# Fitting an antibody to a lysine-rich helical surface

The target, a DNA polymerase beta domain protein region from Fusobacteriaceae, poses a problem of mixed chemistry. Lysines, which favor water or acidic partners, sit beside tyrosine rings and isoleucines, which favor burial. An antibody Fv has to accommodate both on one surface.

Target sequence: MTLETFKNILIAENIFEKYKIDKIGIFGSTARGEDGKDIDVLVEDTDYKKWINLKKEFEEKTNISLDIMIEKYANPIVLMRAKKEIVYVTKYS

Starting Fv: VH: EVQLEESGPELVRPGTSVKISCKASGYTFTDYIIGWVKQRPGHGFEWIGDIYPGSGLITNNEKFRGKAILTADTSSSTAYMQLSSLTSEDSAVYFCARSKLNDEDEEYWGQGTSVTVSS VL: DIVLTQAAFSNPVTLGASASISCRSSKSLLSSNGETRFYWYLQKPGQSPQLLIYQVSNRYSGAPDRFSGSGSGTDFTLRISRVEAEDVGVYYCAQEYDGPRTFGGGTKLEIK

Here is the predicted structure of the unmutated complex.
């Protein structure tokens, strides 16, 4: 799944409003413009139950793995590498 | 019926490790979060961490990083917590729980596992 | 970490009277989506905690209707109307909105 397709699905499924999300950070192969079966995302809200529900809904609908990293709980080295390639998406951009 | 069955009481020596089990039944183990809490007399409850067996996502209390290791075995529907480098401060009752994820979900608690660290 | 503060003891109440238990959070628990993951539990001696109230005011399945929760932001209250002998125990508030999940120190309900 490409970054543009991912963003379009989030908008079409009203994900930003449903889960009260301002932005989602995308990193890894999807952020580099690759098409794959895994999407790596960085989020700030520590409400991990919200993110588990999002993961379940997205994977059920798309069969694409959504790998969610919560900034506060992330490995610092992995986080630093992710931030170097991060692309943020919002419902407006 | 949903049940969480914890392993039996542990009497252990300082400096050793212990592994507590939480056997889940009556529901799809990978669909829900298992949380672990510590209760000492006079200290109330301390959250240790949560594990989501469906993905292996773990959220730990920083106070327990390096002390507690959470794992899950989906083939046996069993969550585990290993406590390392035991001291008298680790003597407590440890609960596993399936917390509400959504409004329609029910919450379930294990019976508690007593750990006593004595020389 | 978010600290939840409770008094260790309630004022003793007579059977059938109302009781209130307060919990104060060191930080506002109001999320941007309007949800507040704030809970009340009752623990009787030798038992696991039992959930009474979730999301501030929602009565958990099987909790008697004489239990009600209220509050917002930093100040929360559990009210027990028509206190019964079976209500004796330690009441804990809990939150899982921000940072590590935390619990209040517990308030023991006493009947005089």
């Amino acid at each position: 799944m490409t970054l543009e397709t991912f963003k379009n699905i989030l908008i079409a499924e009203n994900i930003f409003e449903k889960y009260k999300i301002d932005k989602i950070g995308i990193f890894g192969s999807t952020a580099r413009g690759e098409d794959g079966k895994d999407i790596d995302v960085l989020v700030e809200d520590t409400d991990y139950k919200k993110w588990i529900n999002l993961k379940k809904e997205f994977e059920e609908k798309t069969n694409i793995s959504l790998d969610i990293m919560i900034e506060k709980y992330a490995n610092p080295i992995v986080l630093m590498r992710a931030k170097k390639e991060i692309v943020y998406v919002t419902k407006y951009s | 019926e949903v049940q969480l069955e914890e392993s039996g009481p542990e009497l252990v020596r300082p400096g050793t490790s212990v592994k507590i089990s939480c056997k889940a039944s009556g529901y799809t183990f990978t669909d829900y979060i298992i949380g672990w809490v510590k209760q000492r007399p006079g200290h109330g409850f301390e959250w240790i961490g949560d594990i989501y067996p469906g993905s292996g996502l773990i959220t730990n209390n920083e106070k327990f990083r390096g002390k507690a290791i959470l794992t899950a075995d989906t083939s046996s529907s069993t969550a585990y917590m290993q406590l390392s480098s035991l001291t008298s401060e680790d003597s407590a009752v440890y609960f596993c729980a399936r917390s509400k994820l959504n409004d329609e979900d029910e919450e379930y608690w294990g019976q508690g596992t007593s750990v006593t660290v004595s020389s | 970490d978010i600290v939840l503060t409770q008094a260790a003891f309630s004022n003793p109440v007579t059977l059938g009277a109302s009781a209130s238990i307060s919990c104060r959070s060191s930080k506002s628990l109001l999320s941007s989506n309007g949800e507040t993951r704030f809970y009340w539990y009752l623990q009787k001696p030798g038992q696991s905690p039992q959930l009474l109230i979730y999301q501030v005011s929602n009565r958990y399945s099987g909790a008697p209707d004489r239990f009600s929760g209220s509050g917002s932001g930093t100040d929360f209250t559990l009210r027990i109307s028509r206190v019964e002998a079976e209500d004796v125990g330690v009441y804990y508030c809990a939150q899982e909105y921000d940072g590590p999940r935390t619990f209040g120190g517990g308030t023991k309900l006493e009947i005089k």

All structures and binding effects here come from computer modelling, and none is measured. Residues are numbered sequentially along each chain, without an antibody numbering scheme. Each mutant is compared with the baseline, the best design so far.

## The heavy loops along the target helix

N to L at heavy position 102 is predicted to be unfavorable to binding. The asparagine hydrogen-bonds to target N53, which a leucine side chain cannot do. That loss may matter, though the mutant's pose is too uncertain to confirm it.

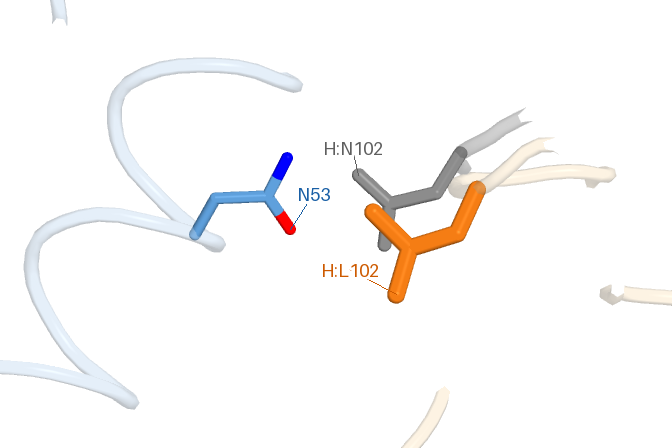
N to L at heavy position 102 near target N53, with the old side chain gray, the new one orange and the target blue. Only one of the repeated predictions is pictured each time, with dashes for its possible hydrogen bonds; the text goes by what most predictions agree on, which may be fewer bonds.

Carrying Y to L at heavy position 52, the modelled complex appears about as stable as the baseline. Tyrosine lies against target I52 and K56, while leucine keeps only I52. Light G99 also loses its backbone hydrogen bond to target T46. Both contacts seem dispensable here.

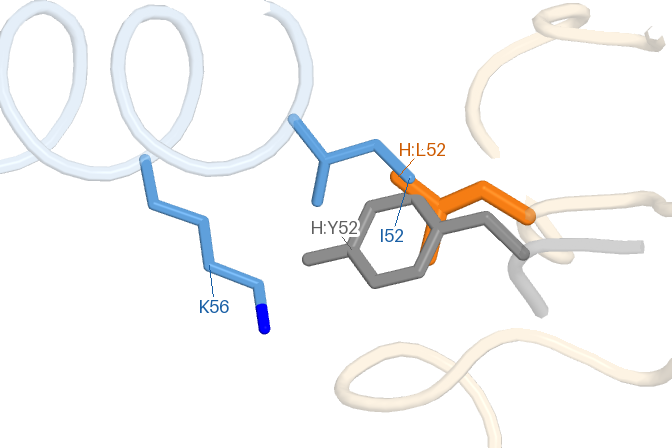
Y to L at heavy position 52, with target I52 and K56.

With Y to H at heavy position 52, the binder is expected to bind much as before. Histidine might replace some of the tyrosine's contact with target I52 and K56, but no reliable pose shows this.

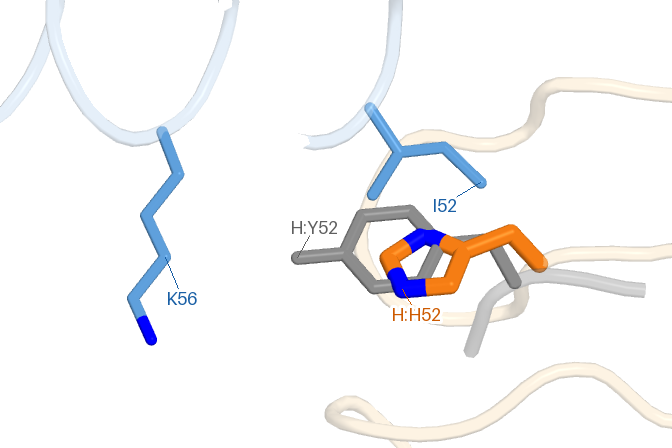
Y to H at heavy position 52, with target I52 and K56.

N to D at heavy position 102 seems, in the model, to hinder binding. Aspartate retains the shape but adds charge and cannot donate a hydrogen bond, which may suit target N53 poorly. The placement of this mutant is unresolved.

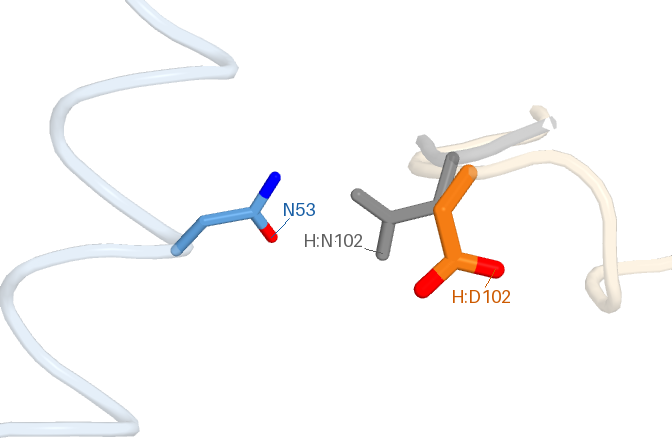
N to D at heavy position 102, with target N53.

## Around the target's tyrosines

With T to R at heavy position 59, the computed complex is less stable. Threonine rests against target Y48 and Y73. A long, charged arginine may not fit there, although there is no dependable structure to check.

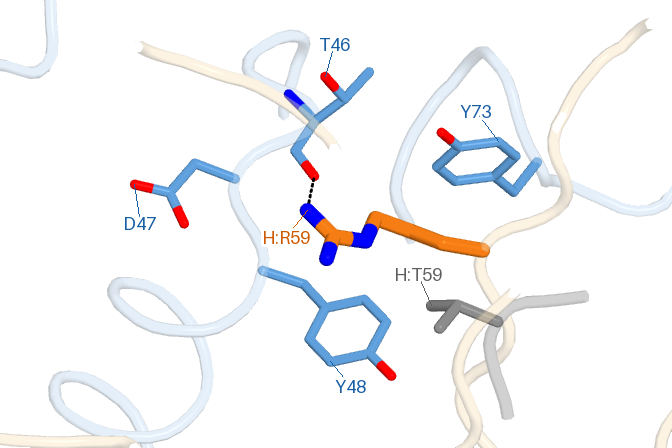
T to R at heavy position 59, with target T46, D47, Y48 and Y73.

Given D to G at heavy position 50 and Y to A at heavy position 52, the binder is predicted to bind less readily. Together they remove a hydrogen-bond partner for target Y48 and the ring covering target I52 and K56. The pose is uncertain, and neither mutation can be blamed individually.

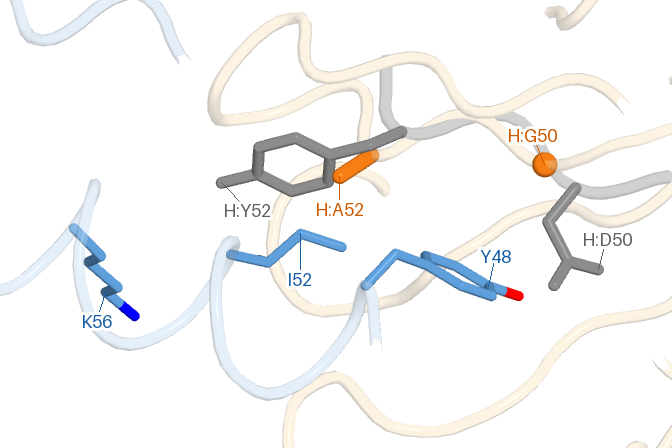
D to G at heavy position 50 and Y to A at heavy position 52, with target Y48, I52 and K56.

T to A at heavy position 59 is predicted to favor binding and enters the baseline. Alanine still touches target Y48 and Y73, and heavy L57 now reaches target I70. Light D98 switches to a backbone hydrogen bond with target T46, while light G99 loses its own. A smaller side chain plausibly lets the surfaces settle together.

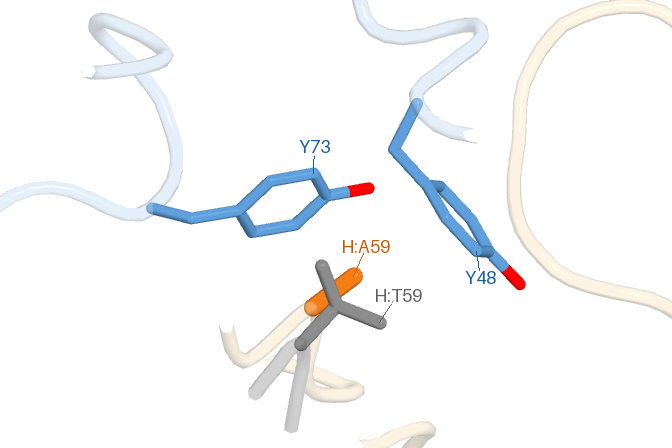
T to A at heavy position 59, with target Y48 and Y73.

Carrying D to T at heavy position 50, the modelled complex appears less stable. Threonine preserves both the packing and the hydrogen bond with target Y48. The cost may lie nearby: heavy D31 loses its backbone hydrogen bond to target K56, and heavy I33 loses contact with target K49 and I52.

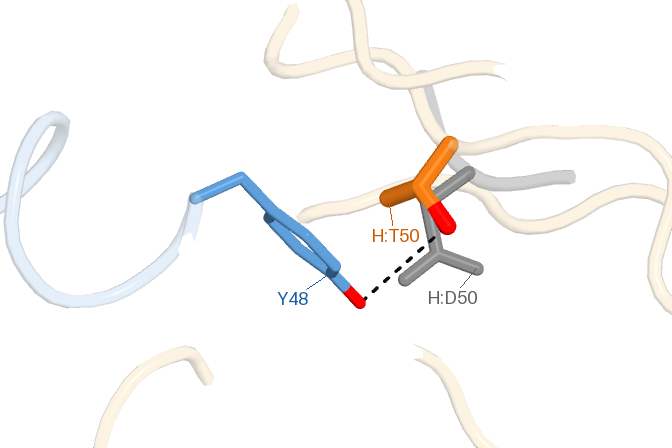
D to T at heavy position 50, with target Y48.

## The light and heavy third loops and their neighbors

With D to Q at light position 98, the binder is expected to engage less readily. The backbone hydrogen bond to target T46 disappears, glutamine finds no lasting partner, and heavy Y52 slips off target K56. Since the lost bond uses the backbone, the side chain may act indirectly, through loop shape or charge.

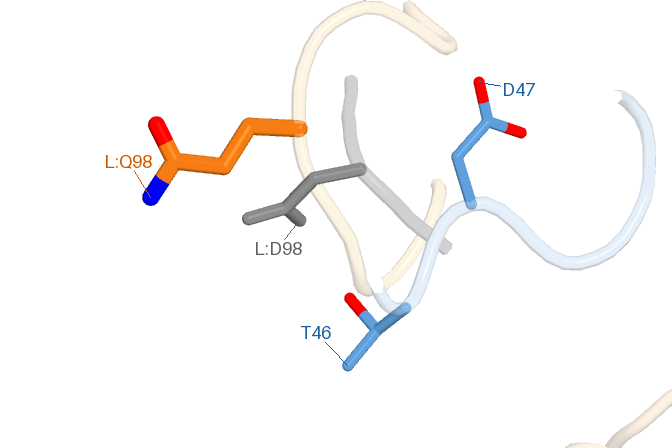
D to Q at light position 98, with target T46 and D47.

G to S at light position 99 seems inconsequential for predicted binding. Glycine only grazes target T46, whereas serine hydrogen-bonds to target Y73. That gain may be offset as light N33 leaves target K20 and light D98 loses its backbone bond to target T46.

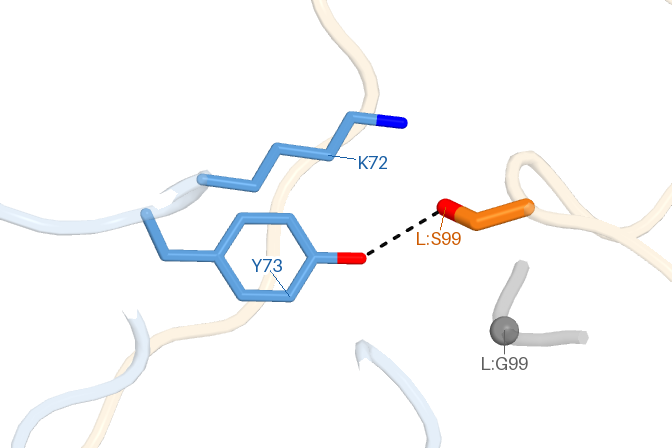
G to S at light position 99, with target K72 and Y73 and the old binder overlaid on the new pose.

With N to T at heavy position 102, the computed complex is about as stable as the baseline. Threonine hardly reaches target N53, but the backbone of heavy L101 takes over the hydrogen bonding, and light E96 gains packing against target K49. Given the leucine and aspartate results, this position seems to prefer a neutral polar residue.

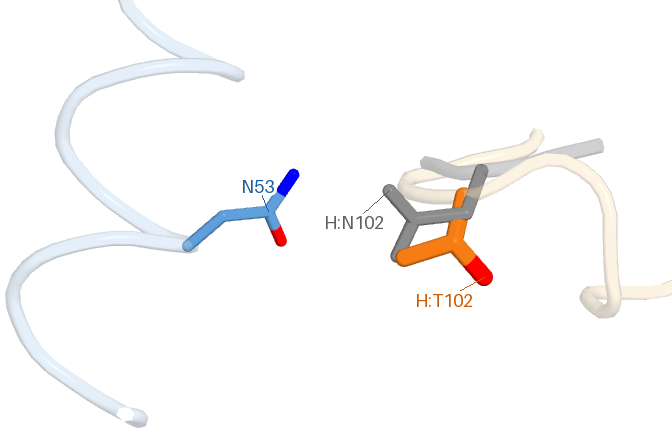
N to T at heavy position 102, with target N53.

Given G to D at light position 99, the binder is predicted to bind more readily, and this mutant becomes the baseline. Aspartate packs against target T46, hydrogen-bonds to target Y73 and forms a salt bridge with target K72. It gives up the same light N33 and D98 contacts as serine, so the charge pair is the likeliest advantage.

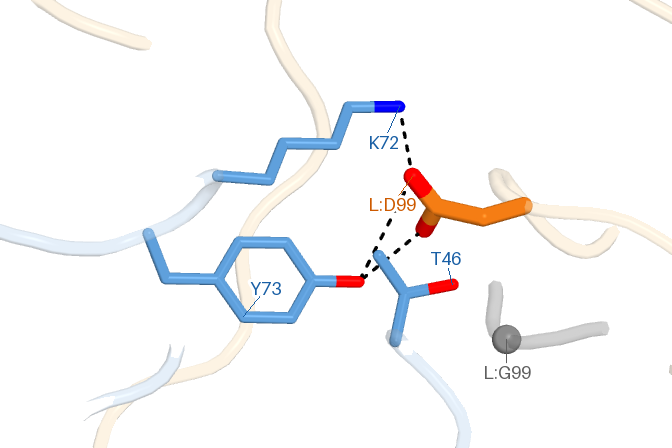
G to D at light position 99, with target T46, K72 and Y73 and the old binder overlaid on the new pose.

## From target Y48 to the adjacent strand

D to T at heavy position 50, now placed alongside light D99, is predicted to be strongly favorable and is kept. Threonine again maintains the contacts with target Y48. Heavy I33 loses packing against target Y48 and I52, while a repulsive approach between light R101 and target K49 disappears.

That relief may help, but the contacts do not fully explain the size of the gain. The two baselines differ only at light position 99, so a mutation's effect can reverse with a single change in the other chain.

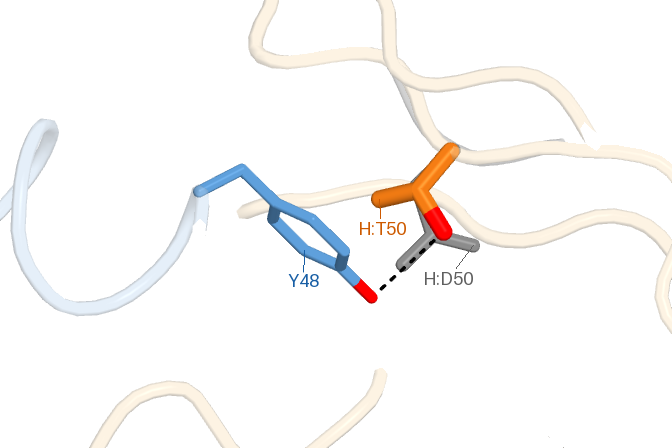
D to T at heavy position 50, with target Y48.

Carrying S to Q at heavy position 55, the modelled complex appears as stable as the baseline. Glutamine keeps serine's contact with target K55, extends to target D67 and hydrogen-bonds to the backbone of target I68. Immobilizing a flexible side chain may cancel those gains.

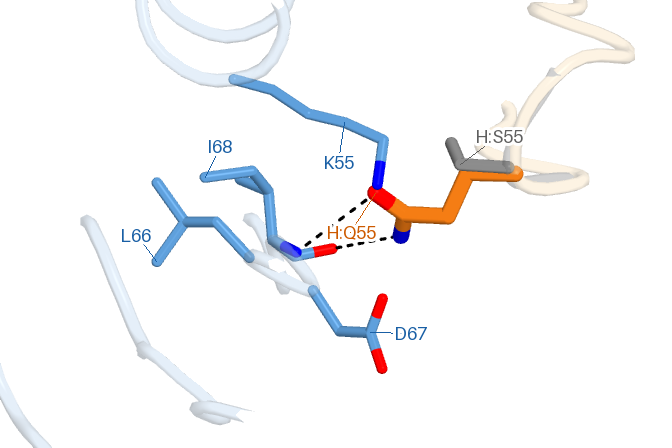
S to Q at heavy position 55, with target K55, L66, D67 and I68.

With S to Q at heavy position 55 and K to L at heavy position 100, the binder is expected to bind more readily, and both join the baseline. Glutamine repeats its strand contacts, and leucine retains the backbone hydrogen bond to target K49. Because glutamine alone changes little, the gain points to leucine, alone or in combination. Removing a positive charge near target lysines is a plausible reason.

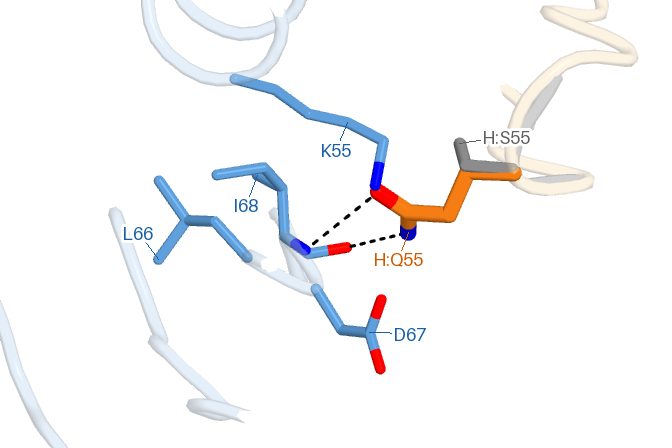
S to Q at heavy position 55, with target K55, L66, D67 and I68.

## Packing around target I52

I to P at heavy position 33 is computed to be highly unfavorable. Isoleucine by now only brushes target Y48, K49 and I52, and proline brushes Y48 alone. So little lost contact hardly explains the penalty. Proline may instead distort the loop, since it restricts the backbone and lacks an amide hydrogen.

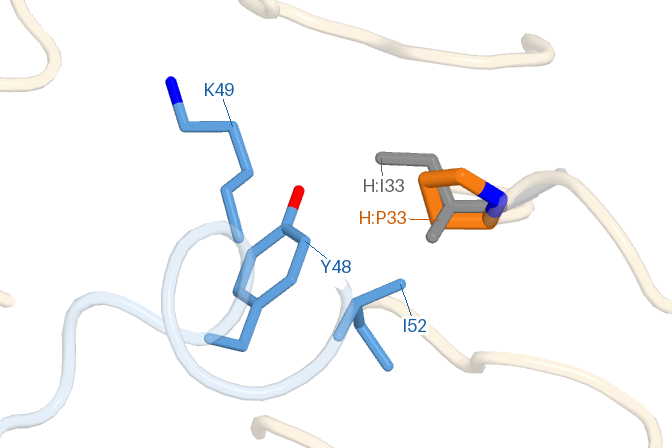
I to P at heavy position 33, with target Y48, K49 and I52.

Carrying L to F at heavy position 57 and R to K at light position 37, the predicted complex is less stable. Phenylalanine keeps target I70 but trades I52 for Y48 and Y73. Lysine preserves the salt bridge to target D47, while heavy R65 loses a hydrogen bond to the backbone of target K72. Either mutation could be responsible.

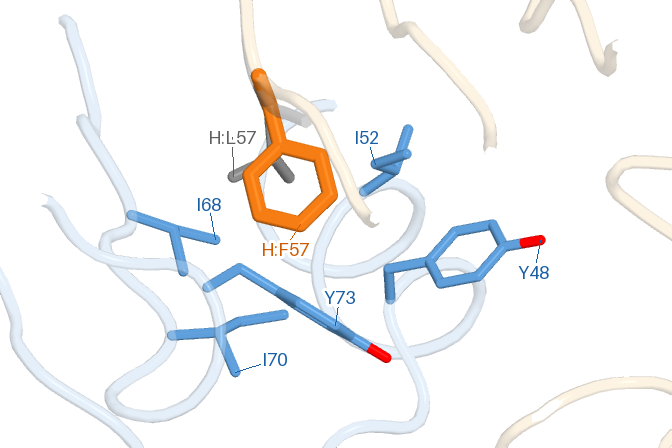
L to F at heavy position 57, with target Y48, I52, I68, I70 and Y73.

With Y to D at heavy position 52, the binder is expected to bind far less readily. Tyrosine spans target I52, K55 and K56, but aspartate touches only I52 and pairs with neither lysine. Heavy Q55 also loses target D67, and heavy L57 loses target I52. Since leucine and histidine are tolerated in the starting design, a short, charged group against a hydrophobic patch is the probable problem.

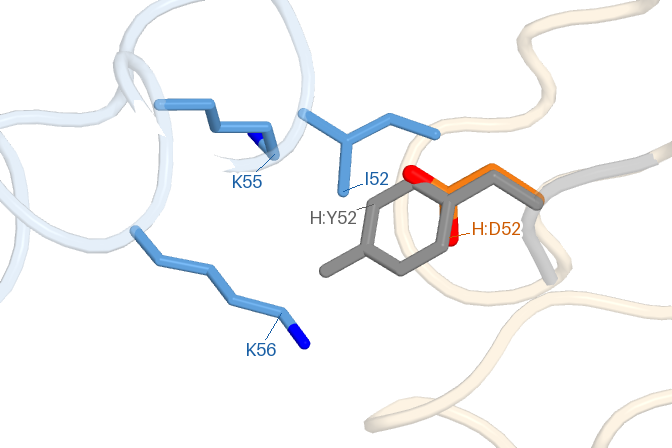
Y to D at heavy position 52, with target I52, K55 and K56.

## What the target asks of a binder

The best design combines heavy T50, Q55, A59 and L100 with light D99. It is predicted to bind far better than the start, through a confidently modelled interface.

Final Fv: VH: EVQLEESGPELVRPGTSVKISCKASGYTFTDYIIGWVKQRPGHGFEWIGTIYPGQGLIANNEKFRGKAILTADTSSSTAYMQLSSLTSEDSAVYFCARSLLNDEDEEYWGQGTSVTVSS VL: DIVLTQAAFSNPVTLGASASISCRSSKSLLSSNGETRFYWYLQKPGQSPQLLIYQVSNRYSGAPDRFSGSGSGTDFTLRISRVEAEDVGVYYCAQEYDDPRTFGGGTKLEIK

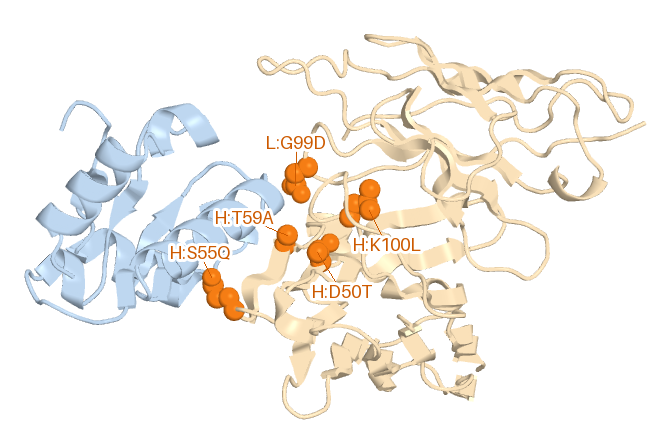
The final complex, with the target pale blue, the binder pale orange and side chains that differ from the start as orange spheres.

The predictions favor hydrophobic cover over target I52, supplied by heavy Y52, L57 and L101. Beside the target's tyrosines they favor a small residue at heavy 59 and, with light D99 present, threonine at heavy 50. Target N53 is best met by a neutral polar residue at heavy 102. Leucine is preferred to lysine at heavy 100, at least alongside heavy Q55.

Charge seems most useful where it has a specific partner. Light D99 pairs with target K72, and the inherited light E96 and R37 pair with target K49 and D47.

The predictions argue most strongly against proline at heavy 33 and aspartate at heavy 52. They also disfavor arginine at heavy 59, leucine or aspartate at heavy 102, and glutamine at light 98. Extra contacts alone do not assure a predicted gain, and a rejected mutation can merit another test once the baseline changes.